# Nanobody variants against a DUF4252 domain-containing protein

The target is a DUF4252 domain-containing protein from Tannerella: MKTKYLLFILCIVYSGWASAQRHSLFDKYADQDDVTVINISKAMFKMMGGSFKKSSNAKIDKVDITGIVDKIDNLTILTSDKSGLKEKMYADFSAMIAKDRNYEELMRIKDGKSRVTFNIKKRGALINELIMLVNDENDFVIIQIAGSFTLKDVQNITSHVQ

Our starting nanobody, numbered sequentially along its chain, is: QVQLVESGGGLVQPGGSLRLSCVASGFTKISNFFAGYGWFRQAPGKEREGLSRIVSLIIEFTSYSDSVKGRFTISRDNAKNTVYLQMNSLKPEDTAVYYCARLSFASIVDNRPLYWGQGTQVTVSS

The predicted pose of the binder on its target:
Amino acid sequence: MKTKYLLFILCIVYSGWASAQRHSLFDKYADQDDVTVINISKAMFKMMGGSFKKSSNAKIDKVDITGIVDKIDNLTILTSDKSGLKEKMYADFSAMIAKDRNYEELMRIKDGKSRVTFNIKKRGALINELIMLVNDENDFVIIQIAGSFTLKDVQNITSHVQ
Amino acid sequence: QVQLVESGGGLVQPGGSLRLSCVASGFTKISNFFAGYGWFRQAPGKEREGLSRIVSLIIEFTSYSDSVKGRFTISRDNAKNTVYLQMNSLKPEDTAVYYCARLSFASIVDNRPLYWGQGTQVTVSS
Repeated sequence: MKTKYLLFILCIVYSGWASAQRHSLFDKYADQDDVTVINISKAMFKMMGGSFKKSSNAKIDKVDITGIVDKIDNLTILTSDKSGLKEKMYADFSAMIAKDRNYEELMRIKDGKSRVTFNIKKRGALINELIMLVNDENDFVIIQIAGSFTLKDVQNITSHVQ
Repeated sequence: QVQLVESGGGLVQPGGSLRLSCVASGFTKISNFFAGYGWFRQAPGKEREGLSRIVSLIIEFTSYSDSVKGRFTISRDNAKNTVYLQMNSLKPEDTAVYYCARLSFASIVDNRPLYWGQGTQVTVSS
């Protein structure tokens, strides 16, 4: 497993949560040198809750980040800007989502050369997983958010991207 | 077409303060949502050094070099596509050209700039 500098140190403190959120494809790419990994557990979100409240004037307008944080069980981000690798990551994660019938593409956004897809898994009336695939000109980013969300929570996230 | 434009530099006495601004344009809304920015400076005859960075994900992260910790503060206003550097307790050693940079999202850890501004001069002198 490759350890990234300061941000990854925070995530490592809660490694028990990291092991619970790993899929085989996430594990494959998380170990590669040119992949940045950020993993934030629920315990870490609770510790950081006060910091989120202070950002209301400097952040995306009218979003209650504190309300969303309480509903997150785990956040994982993988990203790369390395040519070849980022394209392979995009293809692999896209295929993973397409092969798993439990994922539903909620939204697809194109803005110039940048593309985002939002994919969800539901359990009853709640959404238990949101996966965002972000294909930007310079970067590929995959964001996995596990928790118990409403459709409104997801709409709040998507409105910030649009 | 992408552009970073710094402003707010000038002449200031030791112990004084300045606020630098960096306006970013030509980036997509998606790119701006995941944006990382940094402030750098270059004094005559020296290499360009990183001072501070700000990265916006769901959580905002900031970091500072040891030389400016406690004196400089980075912030951003996403609605205005603007990044700020508040510089307090300025010293003659802070005299330099200050540059704003757009960072690769993947380079959050290793401070790799993709785009540079043209720079703004800061002079700290009695």

All structures and binding effects here come from computation, not measurement.

## CDR3 and CDR2 at the target's strands

We begin with F105L, in the binder's CDR3. The starting design cannot be placed reliably on the target, so Phe105's partners are unknown. With this substitution, the predicted grip tightens greatly. Leu105 lies against target Asp139 and Val141, its backbone hydrogen-bonded to Asp139. Leucine probably fits where a ring is too bulky. This mutant becomes the parent, the design we build on.

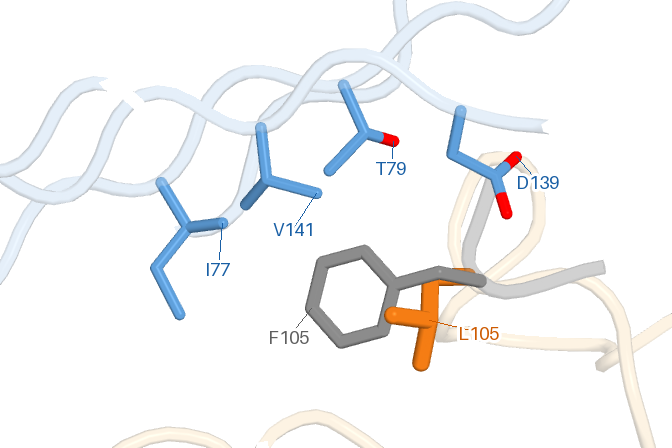
F105L near target Ile77, Thr79, Asp139 and Val141, with the old side chain gray, the new one orange and target residues blue. These views use one predicted model apiece and draw its polar contacts as dashes; the text counts only contacts that most of the models share.

Next come S56N and I58L in CDR2, with A106S in CDR3. Ser56 has no steady partner, and Ile58 touches target Met132, Ile143 and Ile145. Ala106 meets target Thr79, Ser80 and Asp81, with backbone hydrogen bonds to Thr36 and Asp139. In predicted binding, the trio improves on the parent, and we carry it forward. Asn56 stays unengaged, Leu58 keeps target Ile143, and Ser106 hydrogen-bonds to target Thr79. That hydroxyl may help, though this mutant alone cannot assign credit.

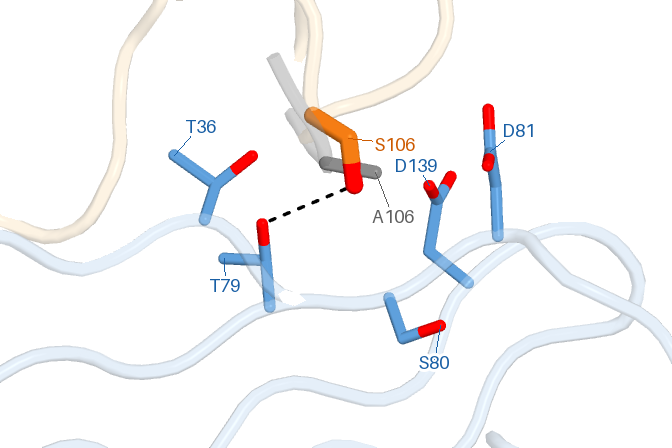
A106S beside target Thr36, Thr79, Ser80, Asp81 and Asp139.

L105Y replaces the leucine resting on target Asp139 and Val141. Swap it in, and we get a far weaker predicted binder. Tyr105 reaches target Ile77, Thr79 and Val141, but the backbone hydrogen bond disappears and the binder shifts. Again, a ring seems too large.

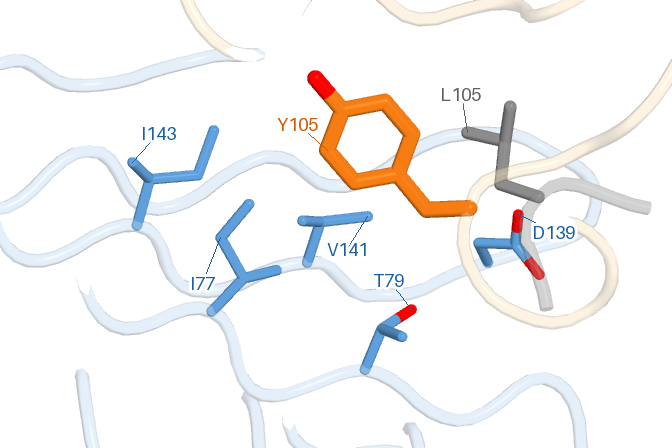
L105Y among target Ile77, Thr79, Asp139 and Val141.

Now take L57M, L58T and I59M together in CDR2. Leu57 touches target Ile77, Thr79 and Val141; Leu58, target Ile143; and Ile59, target Ile60 and Leu75. The expectation is that binding weakens sharply. In a shifted pose, Met57 loses target Thr79, Thr58 moves to target Met132 and Ile157, and Met59 meets target Ile65 and Leu75. Polar threonine may suit this greasy surface poorly, but any of the three could be responsible.

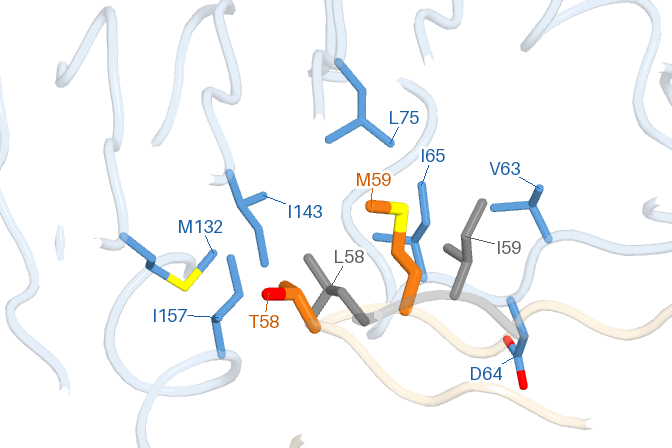
I59M and L58T with target Ile65, Leu75, Met132, Ile143 and Ile157.

## CDR1 beside target Asp111

K29Y changes a lysine that touches target Gln162 and hydrogen-bonds through its backbone to target Asp111. Computed affinity falls steeply. Tyr29 keeps those contacts and also leans on Asp111, while binder Phe34 loses target Val161. Removing a positive charge near an aspartate may matter, but the contacts hardly explain so large a drop.

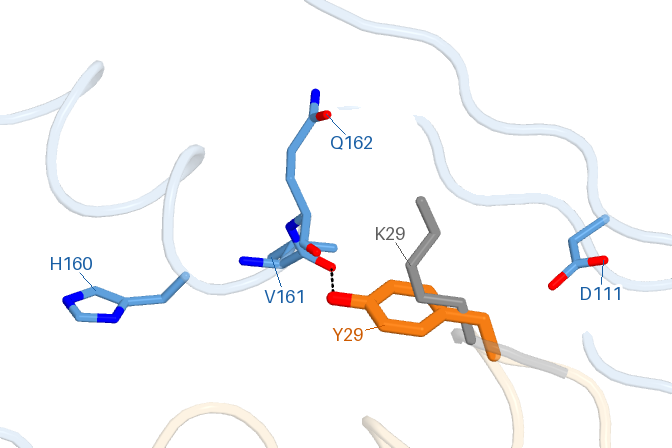
K29Y near target Asp111, Val161 and Gln162.

## CDR3 around target Thr79 and Asp81

S106A removes the binder hydroxyl that bonds to target Thr79. The modelled grip loosens. Ala106 settles against target Thr79, Ser80 and Asp81, with a backbone hydrogen bond to Thr36. This reversal isolates position 106, and suggests that the serine's hydrogen bond is worth more than alanine's packing.

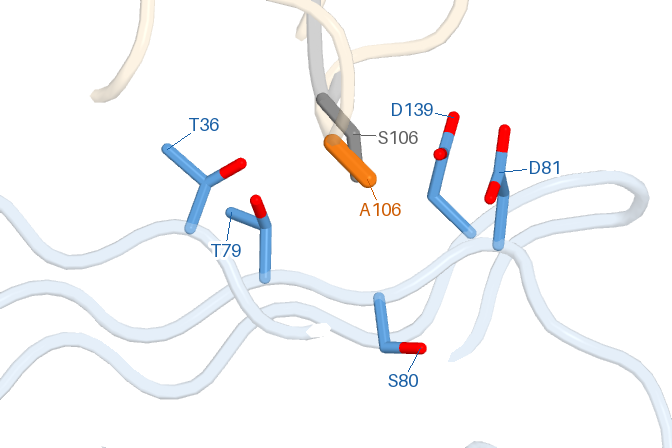
S106A with target Thr36, Thr79, Ser80 and Asp81.

R112Y replaces a binder arginine that forms a salt bridge with target Asp81. For predicted binding, this is a step backward. Tyr112 still touches Asp81, but a neutral ring cannot pair with its charge, which probably explains the loss.

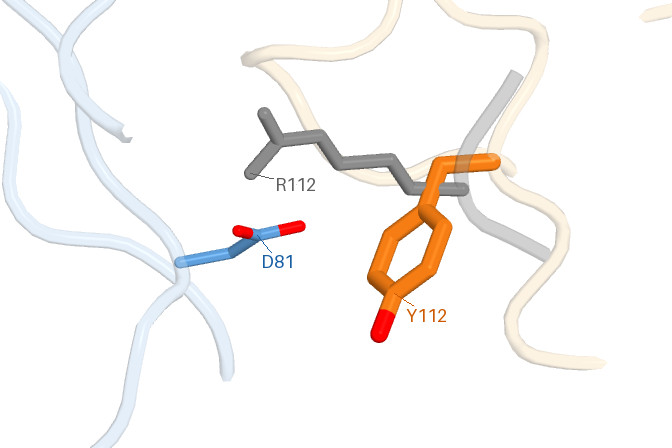
R112Y beside target Asp81.

S106R exchanges the serine bonded to target Thr79 for arginine. Make that swap, and the binder ends up much weaker in the prediction. Arg106 forms salt bridges with target Asp81 and Asp139, yet the Thr79 bond goes, the binder moves, and CDR2 loses contacts with target Ile38, Val141 and Ile143. The new charge pairs apparently cannot repay that disruption.

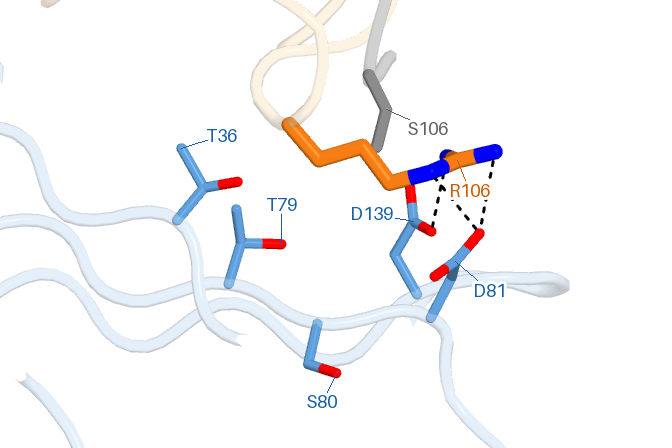
S106R among target Thr36, Thr79, Asp81 and Asp139.

## CDR2 and CDR1 on the hydrophobic face

F61Y adds a hydroxyl to the CDR2 ring resting on target Ile38. We expect from the model that this weakens binding. Tyr61 only grazes target Ile38, Lys59 and Ile60, so perhaps the polar tip keeps the ring from seating.

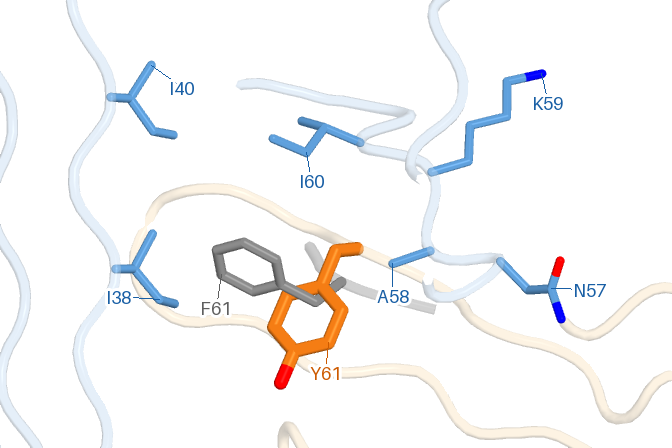
F61Y near target Ile38, Lys59 and Ile60.

With L57I, we reshape the side chain lying across target Ile77, Thr79 and Val141. Predicted affinity drops sharply. Of those partners, Ile57 keeps only Ile77. The two residues are isomers, so shape is the likely issue: isoleucine branches closer to the backbone.

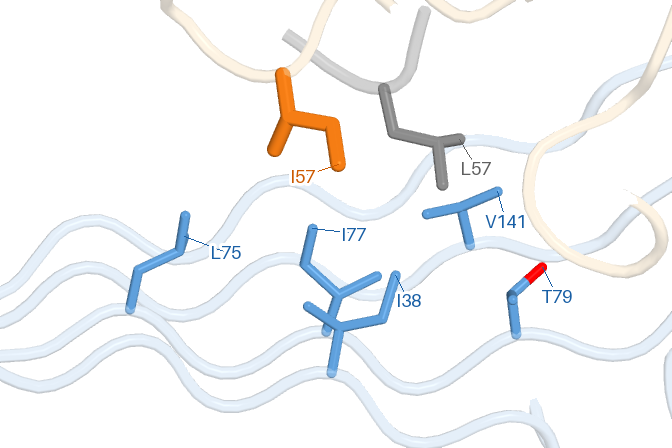
L57I with target Ile77, Thr79 and Val141.

L57Y puts a ring in place of that same leucine, again starting from target Ile77, Thr79 and Val141. The computed grip becomes far looser. Tyr57 meets target Ile38 and Ile77 in an altered pose, while binder Leu58 and Phe61 lose target Ile143 and Ile38, respectively. The extra bulk seems to displace its neighbors.

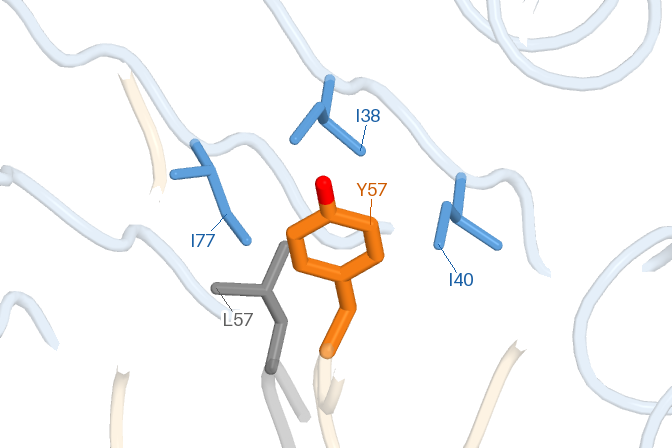
L57Y near target Ile38, Ile40 and Ile77, with the old binder laid onto the new pose.

F61H returns us to the phenylalanine on target Ile38. In modelled binding, it is a long step back from the parent. His61 merely brushes target Ser51, the binder repositions, and even CDR1 loses contacts. As with tyrosine, a more polar ring appears ill suited here.

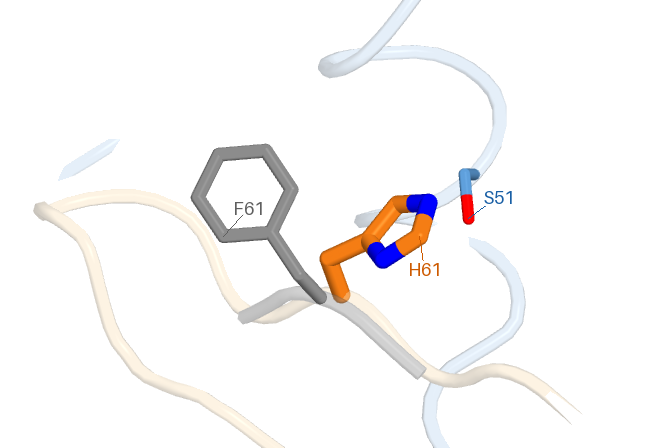
F61H near target Ser51, with the old binder overlaid on the new pose.

In CDR1, F34I replaces a ring spanning target Met132, Val134, Ile143 and Val161. Put isoleucine there, and the predicted result is a far weaker binder. Ile34 holds only Val134 of that patch, and the pose changes. Being hydrophobic is probably not enough without the ring's reach.

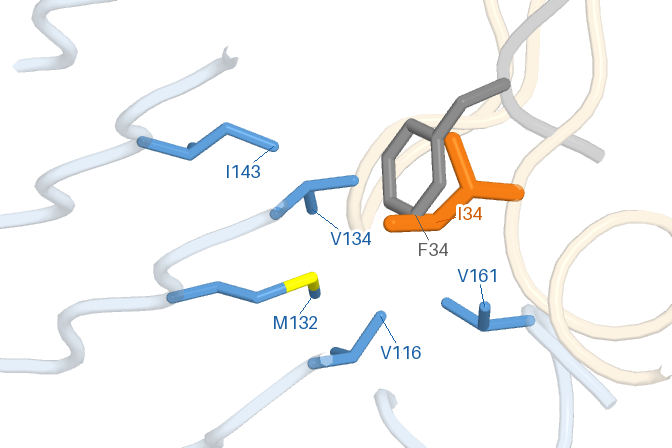
F34I among target Met132, Val134, Ile143 and Val161.

## CDR3 near target Thr36

V109Y enlarges a binder residue with no lasting target contact. The prediction is that it strengthens binding. Tyr109 rests on target Thr36 and hydrogen-bonds to the backbone of target Val37, apparently bridging a gap that valine cannot. Although binder Ser104 loses its hydrogen bond to target Asp139, this mutant becomes the parent.

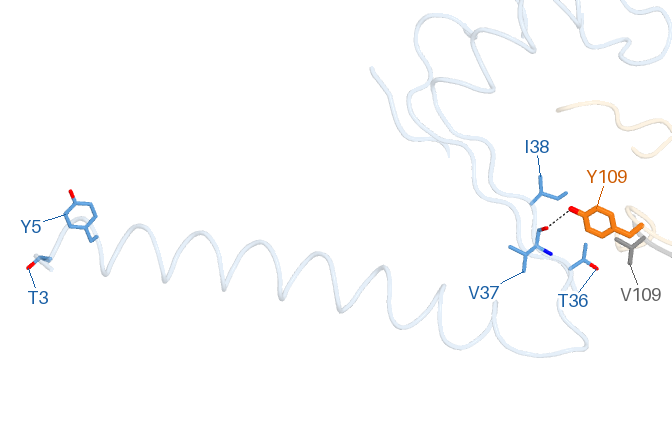
V109Y beside target Thr36, Val37 and Ile38.

## Across the binding loops

Consider I30A, F61L and S106T together. Ile30 nestles among target Ile109, Ser114, Arg115 and Val116; Phe61 touches target Ile38; and Ser106 hydrogen-bonds to target Thr36 and Thr79. Expected affinity falls a long way. No reliable pose emerges, so we have no new contacts to read. Trimming Ile30 plausibly removes an anchor, but the substitutions cannot be separated.

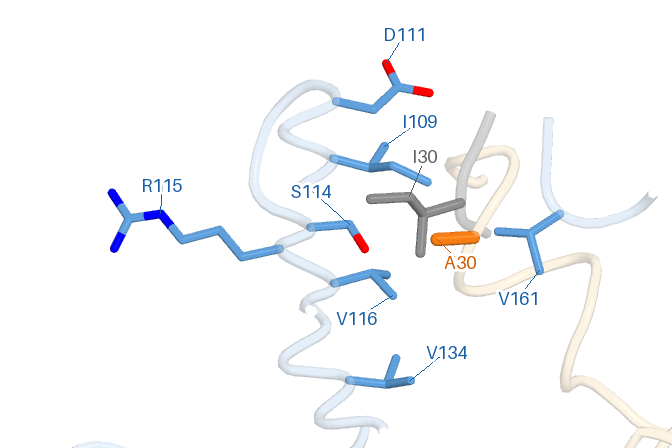
I30A with target Ile109, Ser114, Arg115 and Val116.

Another mutant combines S31Y, S104Y and L105I. Ser31 hydrogen-bonds to target Ser114 and Asp136, Ser104 does so to target Asp81, and Leu105 sits on target Asp139 and Val141. The predicted grip loosens greatly. Ile105 preserves leucine's contacts, while both tyrosines reach target Asn138 and give up the serines' hydrogen bonds. Binder Ser106 also loses its bond to target Thr79. I suspect this disrupted polar network, without singling out one substitution.

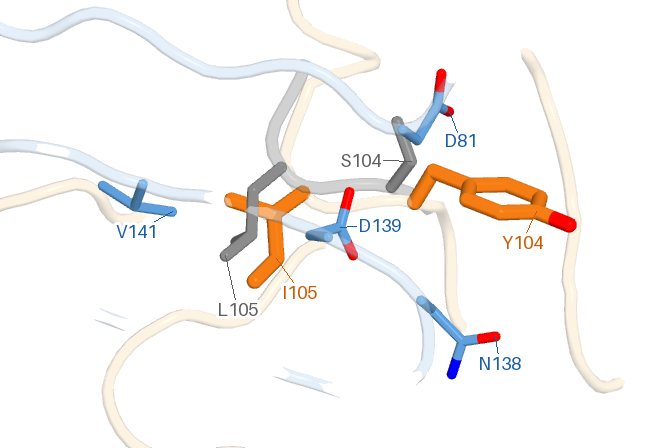
L105I and S104Y with target Asp81, Asn138, Asp139 and Val141.

Now we combine I59M, E60L and S106L. In this parent, Ile59 touches target Phe45, Phe52 and Leu75, Glu60 touches target Lys59, and Ser106 bonds to target Thr36 and Thr79. In computed binding, this is a major step backward. Met59 meets target Phe45, Lys62, Asp64 and Val69, Leu60 pairs backbones with target Val63, and Leu106 simply rests on target Thr36. The whole binder shifts, and CDR1 loses hydrogen bonds to target Asp111 and Ser114, so the cost may be spread across the interface.

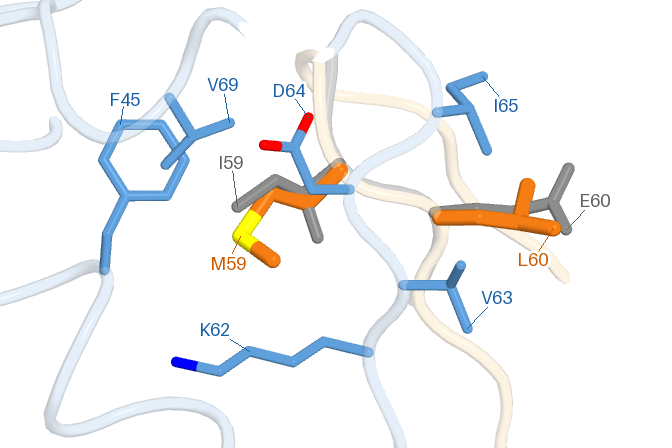
I59M and E60L near target Phe45, Lys62, Val63, Asp64 and Val69, with the old binder superimposed on the new pose.

## The whole interface

The best design in the series carries S56N, I58L, F105L, A106S and V109Y, and is predicted to bind far better than the start, in a confidently modelled pose: QVQLVESGGGLVQPGGSLRLSCVASGFTKISNFFAGYGWFRQAPGKEREGLSRIVNLLIEFTSYSDSVKGRFTISRDNAKNTVYLQMNSLKPEDTAVYYCARLSLSSIYDNRPLYWGQGTQVTVSS

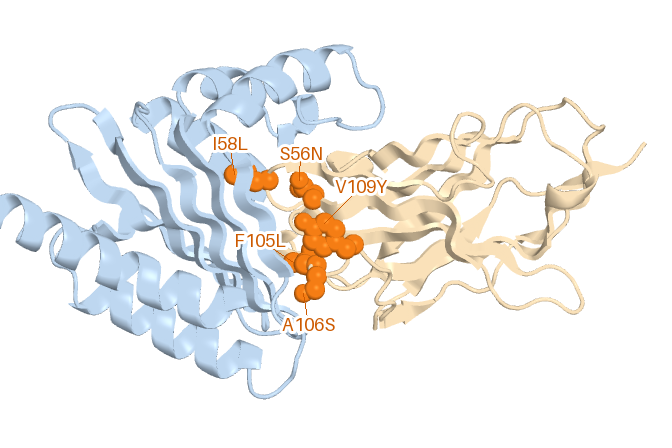
The final complex, with the target pale blue, the binder pale orange and side chains that differ from the start as orange spheres.

So what does this target want? On its hydrophobic face, the predictions favor closely fitted nonpolar side chains: binder Phe34 across target Met132, Val134 and Val161, Leu57 on target Ile77 and Val141, Phe61 on target Ile38, and Leu105 on target Val141. Binder Ile30, Leu58 and Ile59 extend that packing, though none is tested alone.

At the polar margins, they favor binder Ser106 bonded to target Thr79, Tyr109 reaching the backbone of target Val37, Arg112 paired with target Asp81, and Lys29 beside target Asp111. Small serines at binder positions 31 and 104 probably belong here too.

The predictions argue against a ring at binder position 57 or 105, isoleucine at 34 or 57, a polar ring at 61, and a long side chain at 106, even one that offers new salt bridges.